Mutating a minibinder against a bacterial pyridoxamine 5'-phosphate oxidase N-terminal domain-containing protein

Target sequence: MLSSEVLDYVSRSVLCWLATVDETGQPNVSPKEIFTAFDSQHIVVANLASPTSARNIEVNPRVCISFVDIFVQKGFKVIGAARNIRRSDADFSKWSAPLEAMAGAKFPIRSVFVIQAVSVEPIIAPSYRFYAAETTEKSQVASAMQTYGVQRSGDV

Starting binder, 89 residues: GVGIFMAEFLESEEYDGKYILDIFRDDNNPDIVAISVSDKDGDILMYIAFKKDKDNKYKVEYVDDSTKEDVDSKEFLDYLRELVKKVME

This is the structural model for those sequences.
């Protein structure tokens, strides 16, 4: 389900954005900082500080999680079903292992959201479609750097 | 680096034999200290950020609370404020 291109955007994202819904259908969206693909069908997200996401997943497992490179202006959203796997659950160590490797000993992971991918949809800036001959990833990065007022580290 | 959270884990403390309090300090604003409250199973129940004001008092800046019950007691909030003061001394 998760292609190598999708996995590339997961690995390059500093933040991903997780959407959940409560029992009335009210959406919540929040950033997540520690996450990775577990395999070709699952994304795992550490829960350090997100009680609303945890509660919502318990009452409605339907989620959407997005991975976007804001400079290239491309990414993917993954529509899936989530489970909240807590430290007391028998399979916690299985699902948390790659996240523990990323976080090191510095962040106590108490639970993990395990997201089984159902479908994947691209997110792409319109200029890649409408001005394809002129739009490159290099040109989009340059434009984004100007918009955000940043430059590469070490440039003089 | 970690995204917008950008915080340092300081320590954990058990409260009332029921809860684990994980204490974080913001990397960019040292006046901000947060506590993540979980139960013994590892379920995250509440996240509270405190900010030190100009009078050196910590006041609640942000709360995300899924419990709707016990965690809003005056006694618990007073405990958390004192814990933040102690950890930051």
């Amino acid at each position: 389900m998760l292609s190598s291109e999708v996995l590339d955007y997961v690995s390059r994202s500093v933040l991903c954005w997780l959407a959940t819904v409560d029992e009335t259908g009210q959406p919540n969206v929040s950033p997540k900082e520690i996450f990775t693909a577990f395999d070709s069908q699952h994304i795992v997200v550490a829960n350090l500080a997100s009680p609303t996401s945890a509660r919502n997943i318990e009452v409605n497992p339907r989620v959407c999680i997005s991975f976007v490179d804001i400079f290239v202006q491309k990414g993917f959203k993954v529509i899936g079903a989530a489970r909240n796997i807590r430290r007391s659950d028998a399979d916690f160590s299985k699902w948390s292992a790659p996240l523990e490797a990323m976080a090191g000993a510095k962040f106590p992971i108490r639970s993990v959201f395990v997201i089984q991918a159902v479908s994947v949809e691209p997110i792409i800036a319109p200029s890649y479609r409408f001005y394809a001959a002129e739009t490159t990833e290099k040109s989009q990065v340059a434009s984004a750097m100007q918009t955000y007022g940043v430059q590469r580290s070490g440039d003089v | 680096g970690v995204g917008i959270f950008m915080a340092e884990f300081l320590e954990s403390e058990e409260y009332d034999g029921k809860y684990i309090l994980d204490i974080f300090r913001d990397d960019n604003n040292p006046d901000i200290v947060a506590i993540s409250v979980s139960d013994k199973d590892g379920d995250i129940l509440m996240y509270i950020a405190f900010k030190k004001d100009k009078d050196n008092k910590y006041k609640v800046e942000y709360v995300d609370d899924s419990t709707k019950e016990d965690v809003d007691s005056k006694e618990f909030l007073d405990y958390l404020r004192e814990l933040v003061k102690k950890v930051m001394e």

The site on this oxidase-domain protein has three main parts: the N47 to S50 loop with the helix after it (P51, T52, R55), a loop carrying F107, P108 and R110, and the stretch from N84 to S88. The binder faces them with five strands and nearby loops. Every structure and binding effect here is computed by a predictive model, and none is measured. Each trial mutates the parent, meaning the best design so far.

1. F9L changes a phenylalanine in the binder's first strand that rests against target P108. Predicted binding is essentially unchanged, and the starting design remains the parent. Leucine still reaches P108. Binder I4 gains a backbone hydrogen bond to target E33, while binder S12 and D22 lose contacts with target R110 and P108, respectively, so gains and losses may cancel.

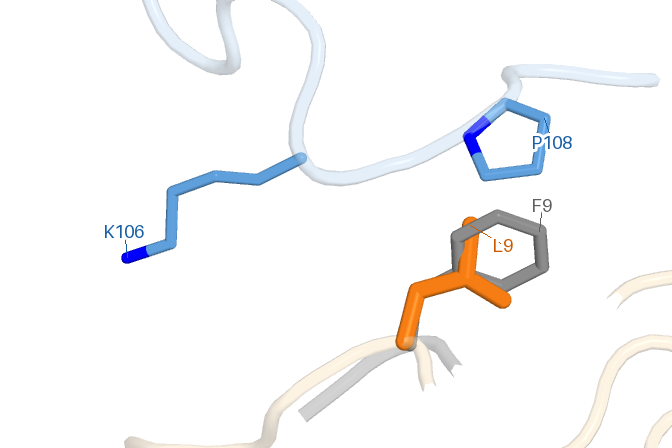
F9L beside target K106 and P108, with the old side chain in gray, the new one in orange and target residues in blue. These views use one predicted model apiece and draw its polar contacts as dashes; a bond that most other predictions lack is treated as absent in the text.

2. G42D puts an acid in the binder's fourth strand, where glycine only grazes target R86, R87, R110 and S111. The mutation is predicted to diminish binding. The aspartate contacts target R87, forms a salt bridge with R110 and hydrogen bonds to the S88 backbone. However, binder D41 loses its backbone pairing with target R87, and binder S12 its hydrogen bond to R110. Making room for a side chain seems to cost more than the new contacts return.

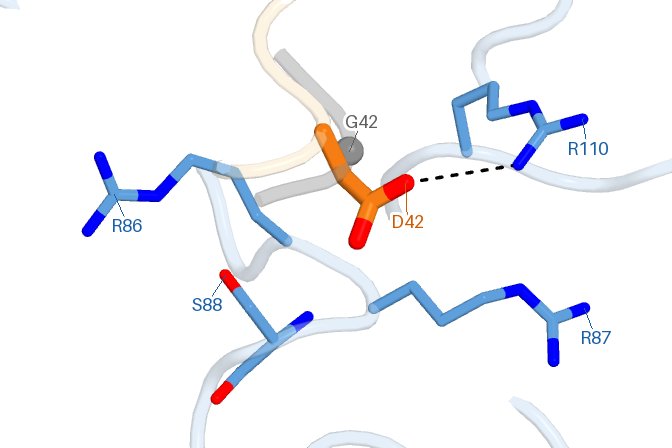
G42D with target R86, R87, S88 and R110.

3. L45I replaces a fourth-strand leucine that makes only glancing contact with target P51. This is predicted to boost binding, and the variant becomes the parent. Isoleucine itself just brushes target P51 and R55, but R55 gains a salt bridge with binder D43 and a hydrogen bond to the binder I44 backbone. Target R110 trades contact with binder I44 for I20. Side chains branched at the beta carbon favor strands, so isoleucine may help by positioning its neighbors.

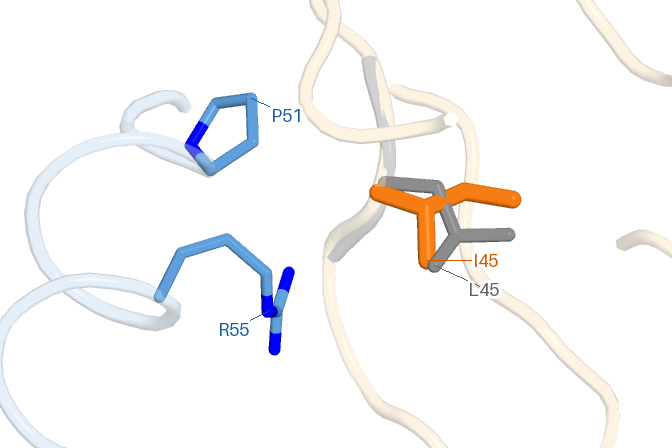
L45I near target P51 and R55.

4. F24E swaps a second-strand ring that lies against target F107 for a carboxylate. Predicted binding is greatly diminished. The binder adopts a different pose, in which E24 forms a salt bridge with target R110. That ion pair apparently cannot stand in for the nonpolar contact between two rings.

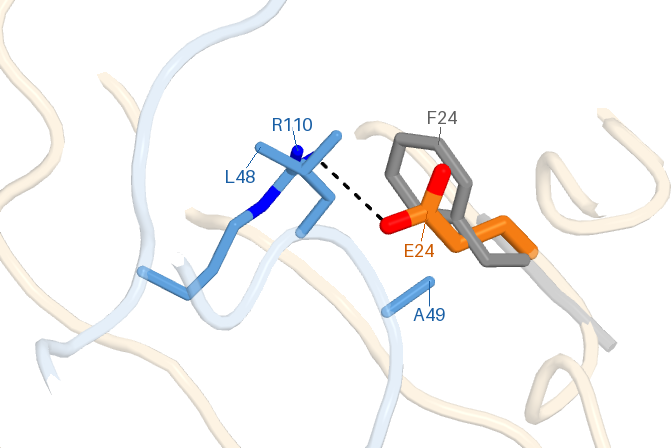
F24E with target L48, A49 and R110, the old binder superimposed on the new pose.

5. I45V trims a carbon from the binder isoleucine that skims target P51 and R55. The model predicts a boost in binding, so V45 is carried forward in the new parent. Valine touches the same pair just as lightly, and binder S38 now meets target R110. It keeps the beta branch with less bulk, which may let the sheet settle better, although its own contacts do not explain the gain.

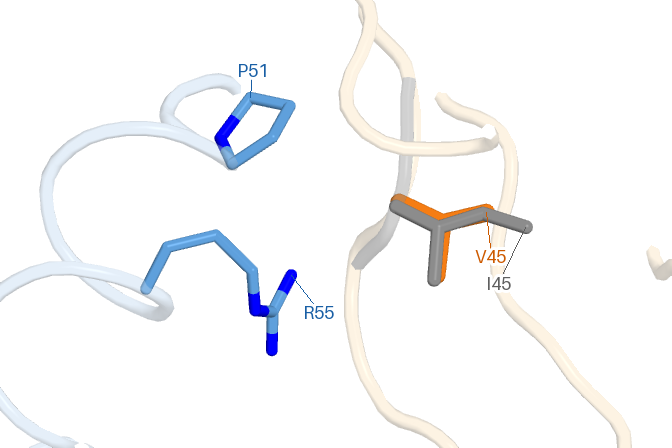
I45V next to target P51 and R55.

6. F9E introduces a charge where the parent's first-strand ring contacts both target F107 and P108. It is predicted to diminish binding sharply. The binder can no longer be placed reliably, so there are no new contacts to read. A likely cause is the cost of stripping water from a carboxylate against a nonpolar patch.

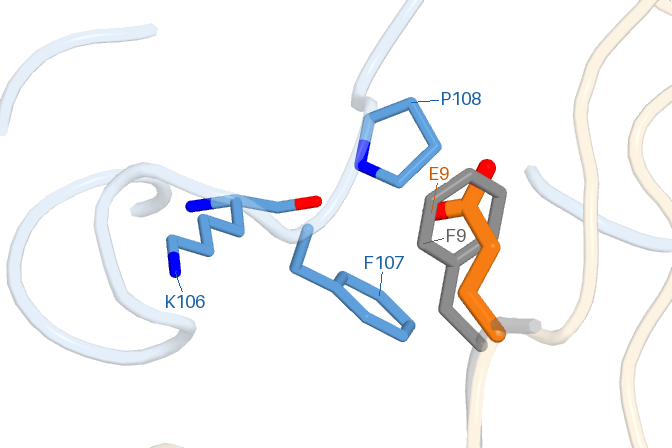
F9E overlaid on the parent's pose, with target K106, F107 and P108.

7. F9M offers a flexible, nonpolar chain in place of the same ring on target F107 and P108. Binding is expected to diminish. Methionine holds only P108, and the binder also loses the D22 contact with P108 and the S12 and S38 contacts with target R110. Since leucine is tolerated in the starting design, shape may matter here along with hydrophobicity.

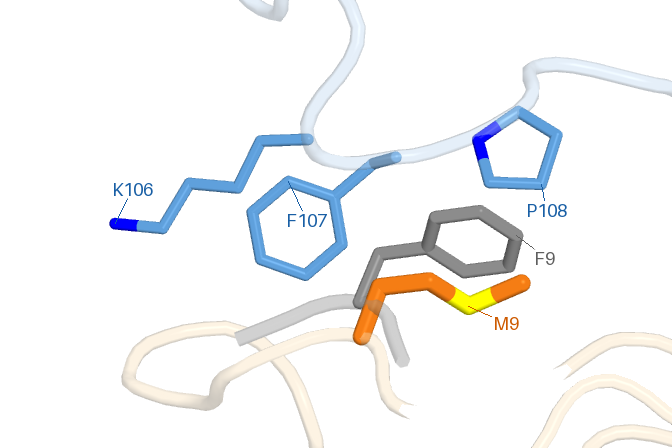
F9M alongside target K106, F107 and P108.

8. F9W enlarges the binder ring that sits on target F107 and P108. Predicted binding diminishes steeply, and no trustworthy arrangement of the complex emerges. The indole is perhaps too bulky. Taken together, the variants at this position suggest a place for a nonpolar side chain about the size of phenylalanine or leucine.

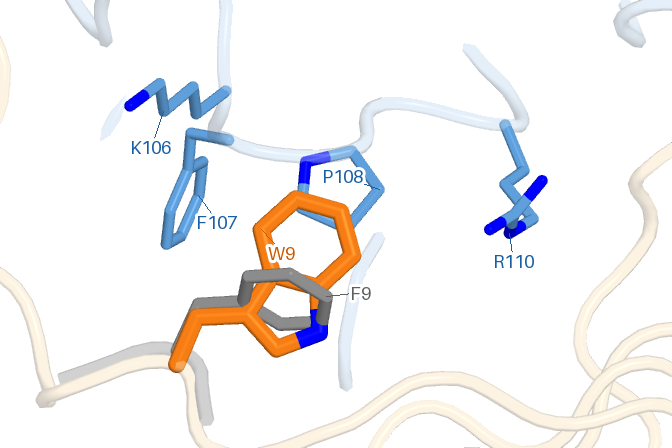
F9W placed on the parent's pose, with target K106, F107, P108 and R110.

9. S36Y replaces a third-strand serine that hydrogen bonds to the backbone of target L48. The mutation is predicted to diminish binding greatly, leaving the binder's placement uncertain. A serine that reaches the target's main chain implies a close approach, probably too close to admit a tyrosine ring, even though both residues carry a hydroxyl.

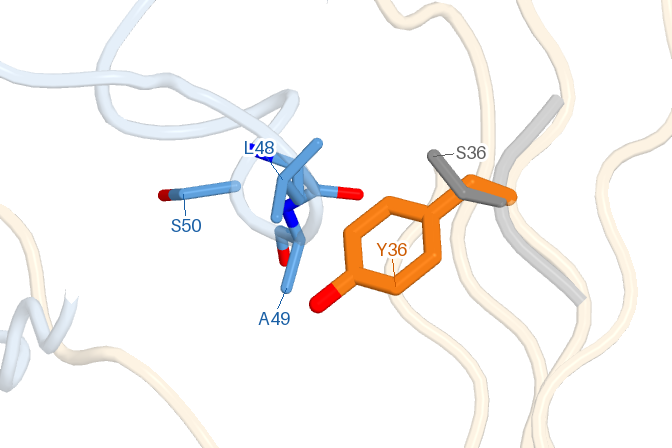
S36Y overlaid on the parent's pose, with target L48, A49 and S50.

10. D43W changes a fourth-strand aspartate that forms a salt bridge with target R55, hydrogen bonds to N84 and leans on R86. Modelled binding is much diminished. Tryptophan contacts target A54, E58 and R86 but makes neither polar interaction. Hydrogen bonds from binder S12, D41 and S66 also disappear. Between two target arginines, a small acid seems more useful than extra nonpolar surface.

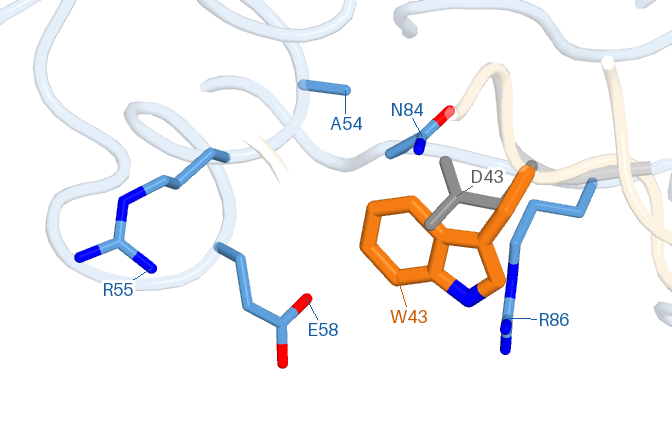
D43W among target A54, R55, E58, N84 and R86.

11. D41A shortens a binder loop residue whose backbone pairs with target R87 and S88, and whose side chain touches and hydrogen bonds to S88. This is predicted to diminish binding. Alanine preserves the backbone bonds but gives up the side-chain interactions, which suggests that the carboxylate contributes in its own right. Binder S38 also loses target R110, and binder S66 its hydrogen bond to target R55.

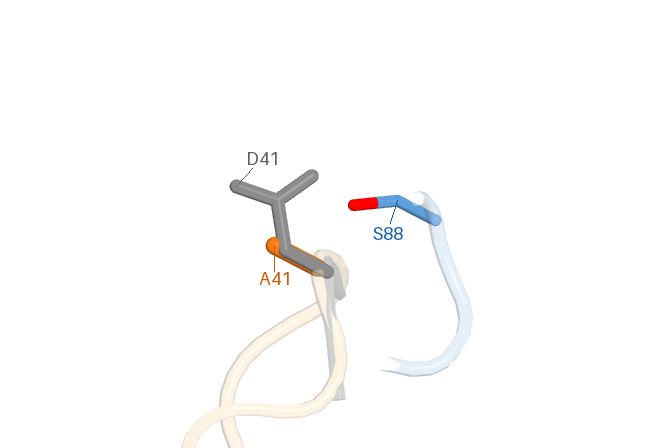
D41A beside target S88.

12. G42S adds a small polar side chain to the binder glycine lying just within reach of target R86, R87, R110 and S111. The prediction is strongly diminished binding. Serine presses against R87 and R110, while binder S12 and S38 let go of R110. As with G42D, binder D41 loses its backbone pairing with R87, and new contacts elsewhere do not compensate. Both results point to a need for glycine's small size or backbone freedom.

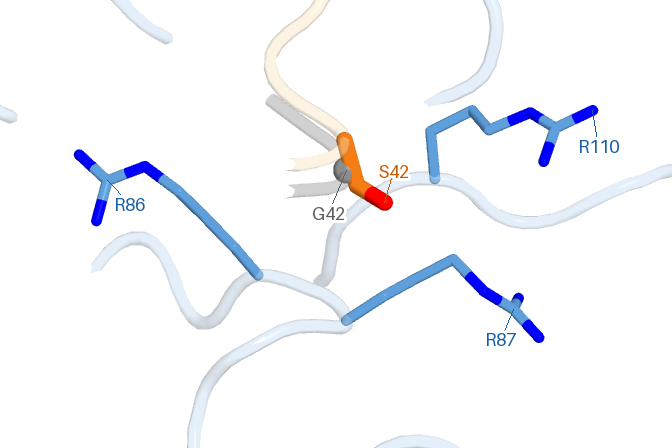
G42S with target R86, R87 and R110.

13. F24S exchanges the binder ring against target F107 for a small, neutral side chain. It is expected to diminish binding severely, and the model finds no dependable docking. Because serine and glutamate both fare badly, loss of the ring is a likelier common cause than charge.

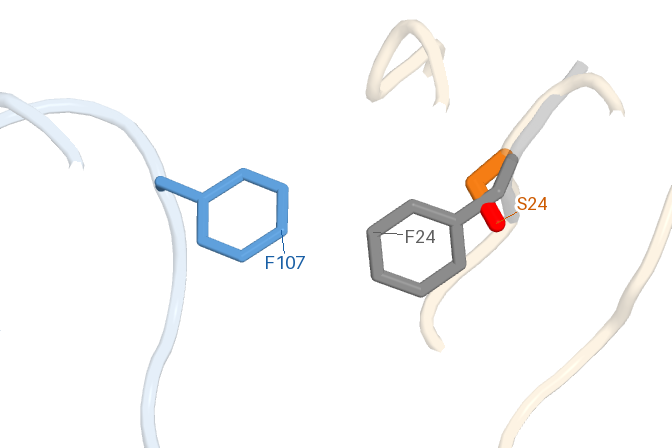
F24S placed on the parent's pose, with target F107.

14. D41Q puts a longer, neutral amide in place of the loop aspartate that bonds to target R87 and S88. Predicted binding diminishes. Glutamine keeps the backbone bonds and still touches S88, but makes no side-chain hydrogen bond to it, and binder S38 loses target R110. Alanine shares both losses, so simply filling the space appears insufficient.

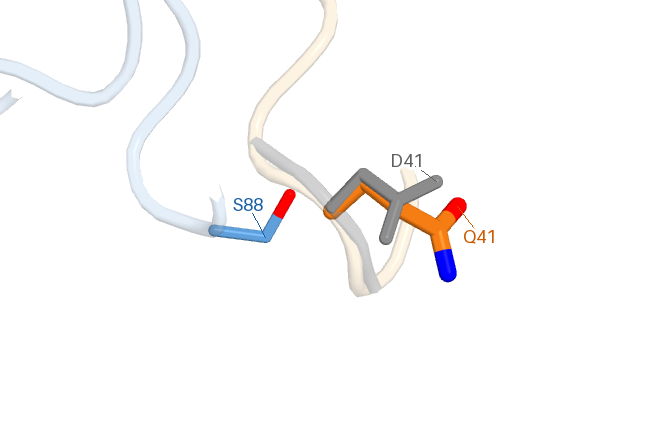
D41Q next to target S88.

15. I44E places a charge at a fourth-strand position that contacts target N47 and hydrogen bonds through its backbone to target R55. The mutation is predicted to diminish binding by a wide margin. Glutamate lies along target L48, A49 and P51 and bonds to the A49 and S50 backbones. Meanwhile, the hydrogen bonds from binder positions 44 and 66 to R55 vanish, as does that from binder S36 to L48. The new interactions probably displace a more valuable set.

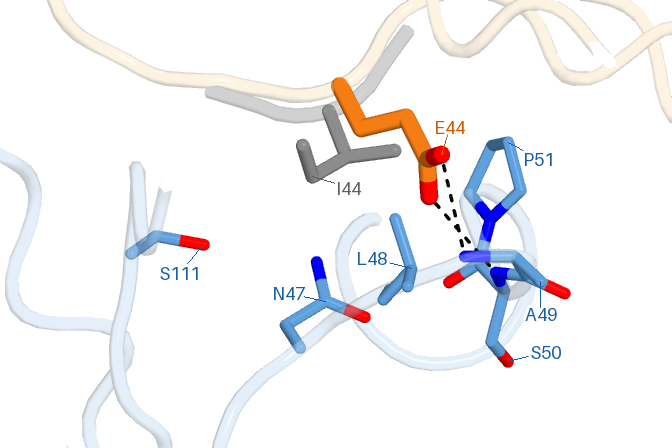
I44E with target N47, L48, A49, S50, P51 and S111.

The best design overall comes from trial 5 and differs from the start only by L45V, reached by way of isoleucine.

Final sequence: GVGIFMAEFLESEEYDGKYILDIFRDDNNPDIVAISVSDKDGDIVMYIAFKKDKDNKYKVEYVDDSTKEDVDSKEFLDYLRELVKKVME

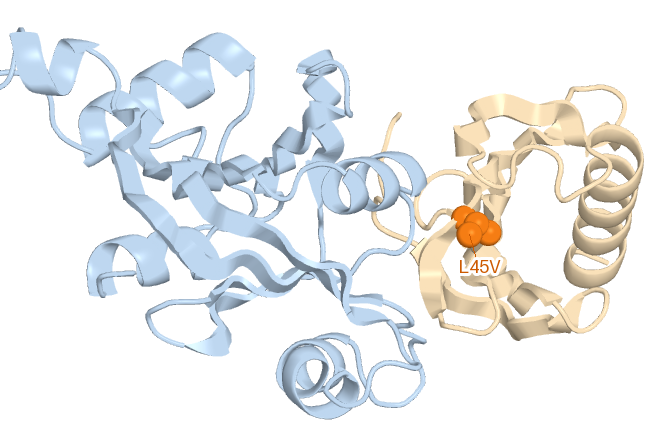
The final complex, with the target in pale blue, the binder in pale orange and the L45V side chain as orange spheres.

For this target, the predictions favor nonpolar cover for F107 and P108, supplied by phenylalanines at binder positions 9 and 24. Leucine is a plausible alternative at 9, though it is tried only in the starting design. Around that patch they favor short polar residues on the binder: S36 for the target L48 backbone, D41 for target S88, and D43 for target R55 and N84. Binder S12 and D22 engage target R110, and binder D64 engages target T52, but those positions are untested.

Along the binder's fourth strand, the predicted preference is for glycine at 42, isoleucine over an acid at 44, and a small beta-branched residue at 45. The predictions argue against acids at 9, 24 and 44, methionine at 9, serine at 24, larger rings at 9, 36 and 43, and any new contact that comes at the expense of the hydrogen bonds to the target's backbone.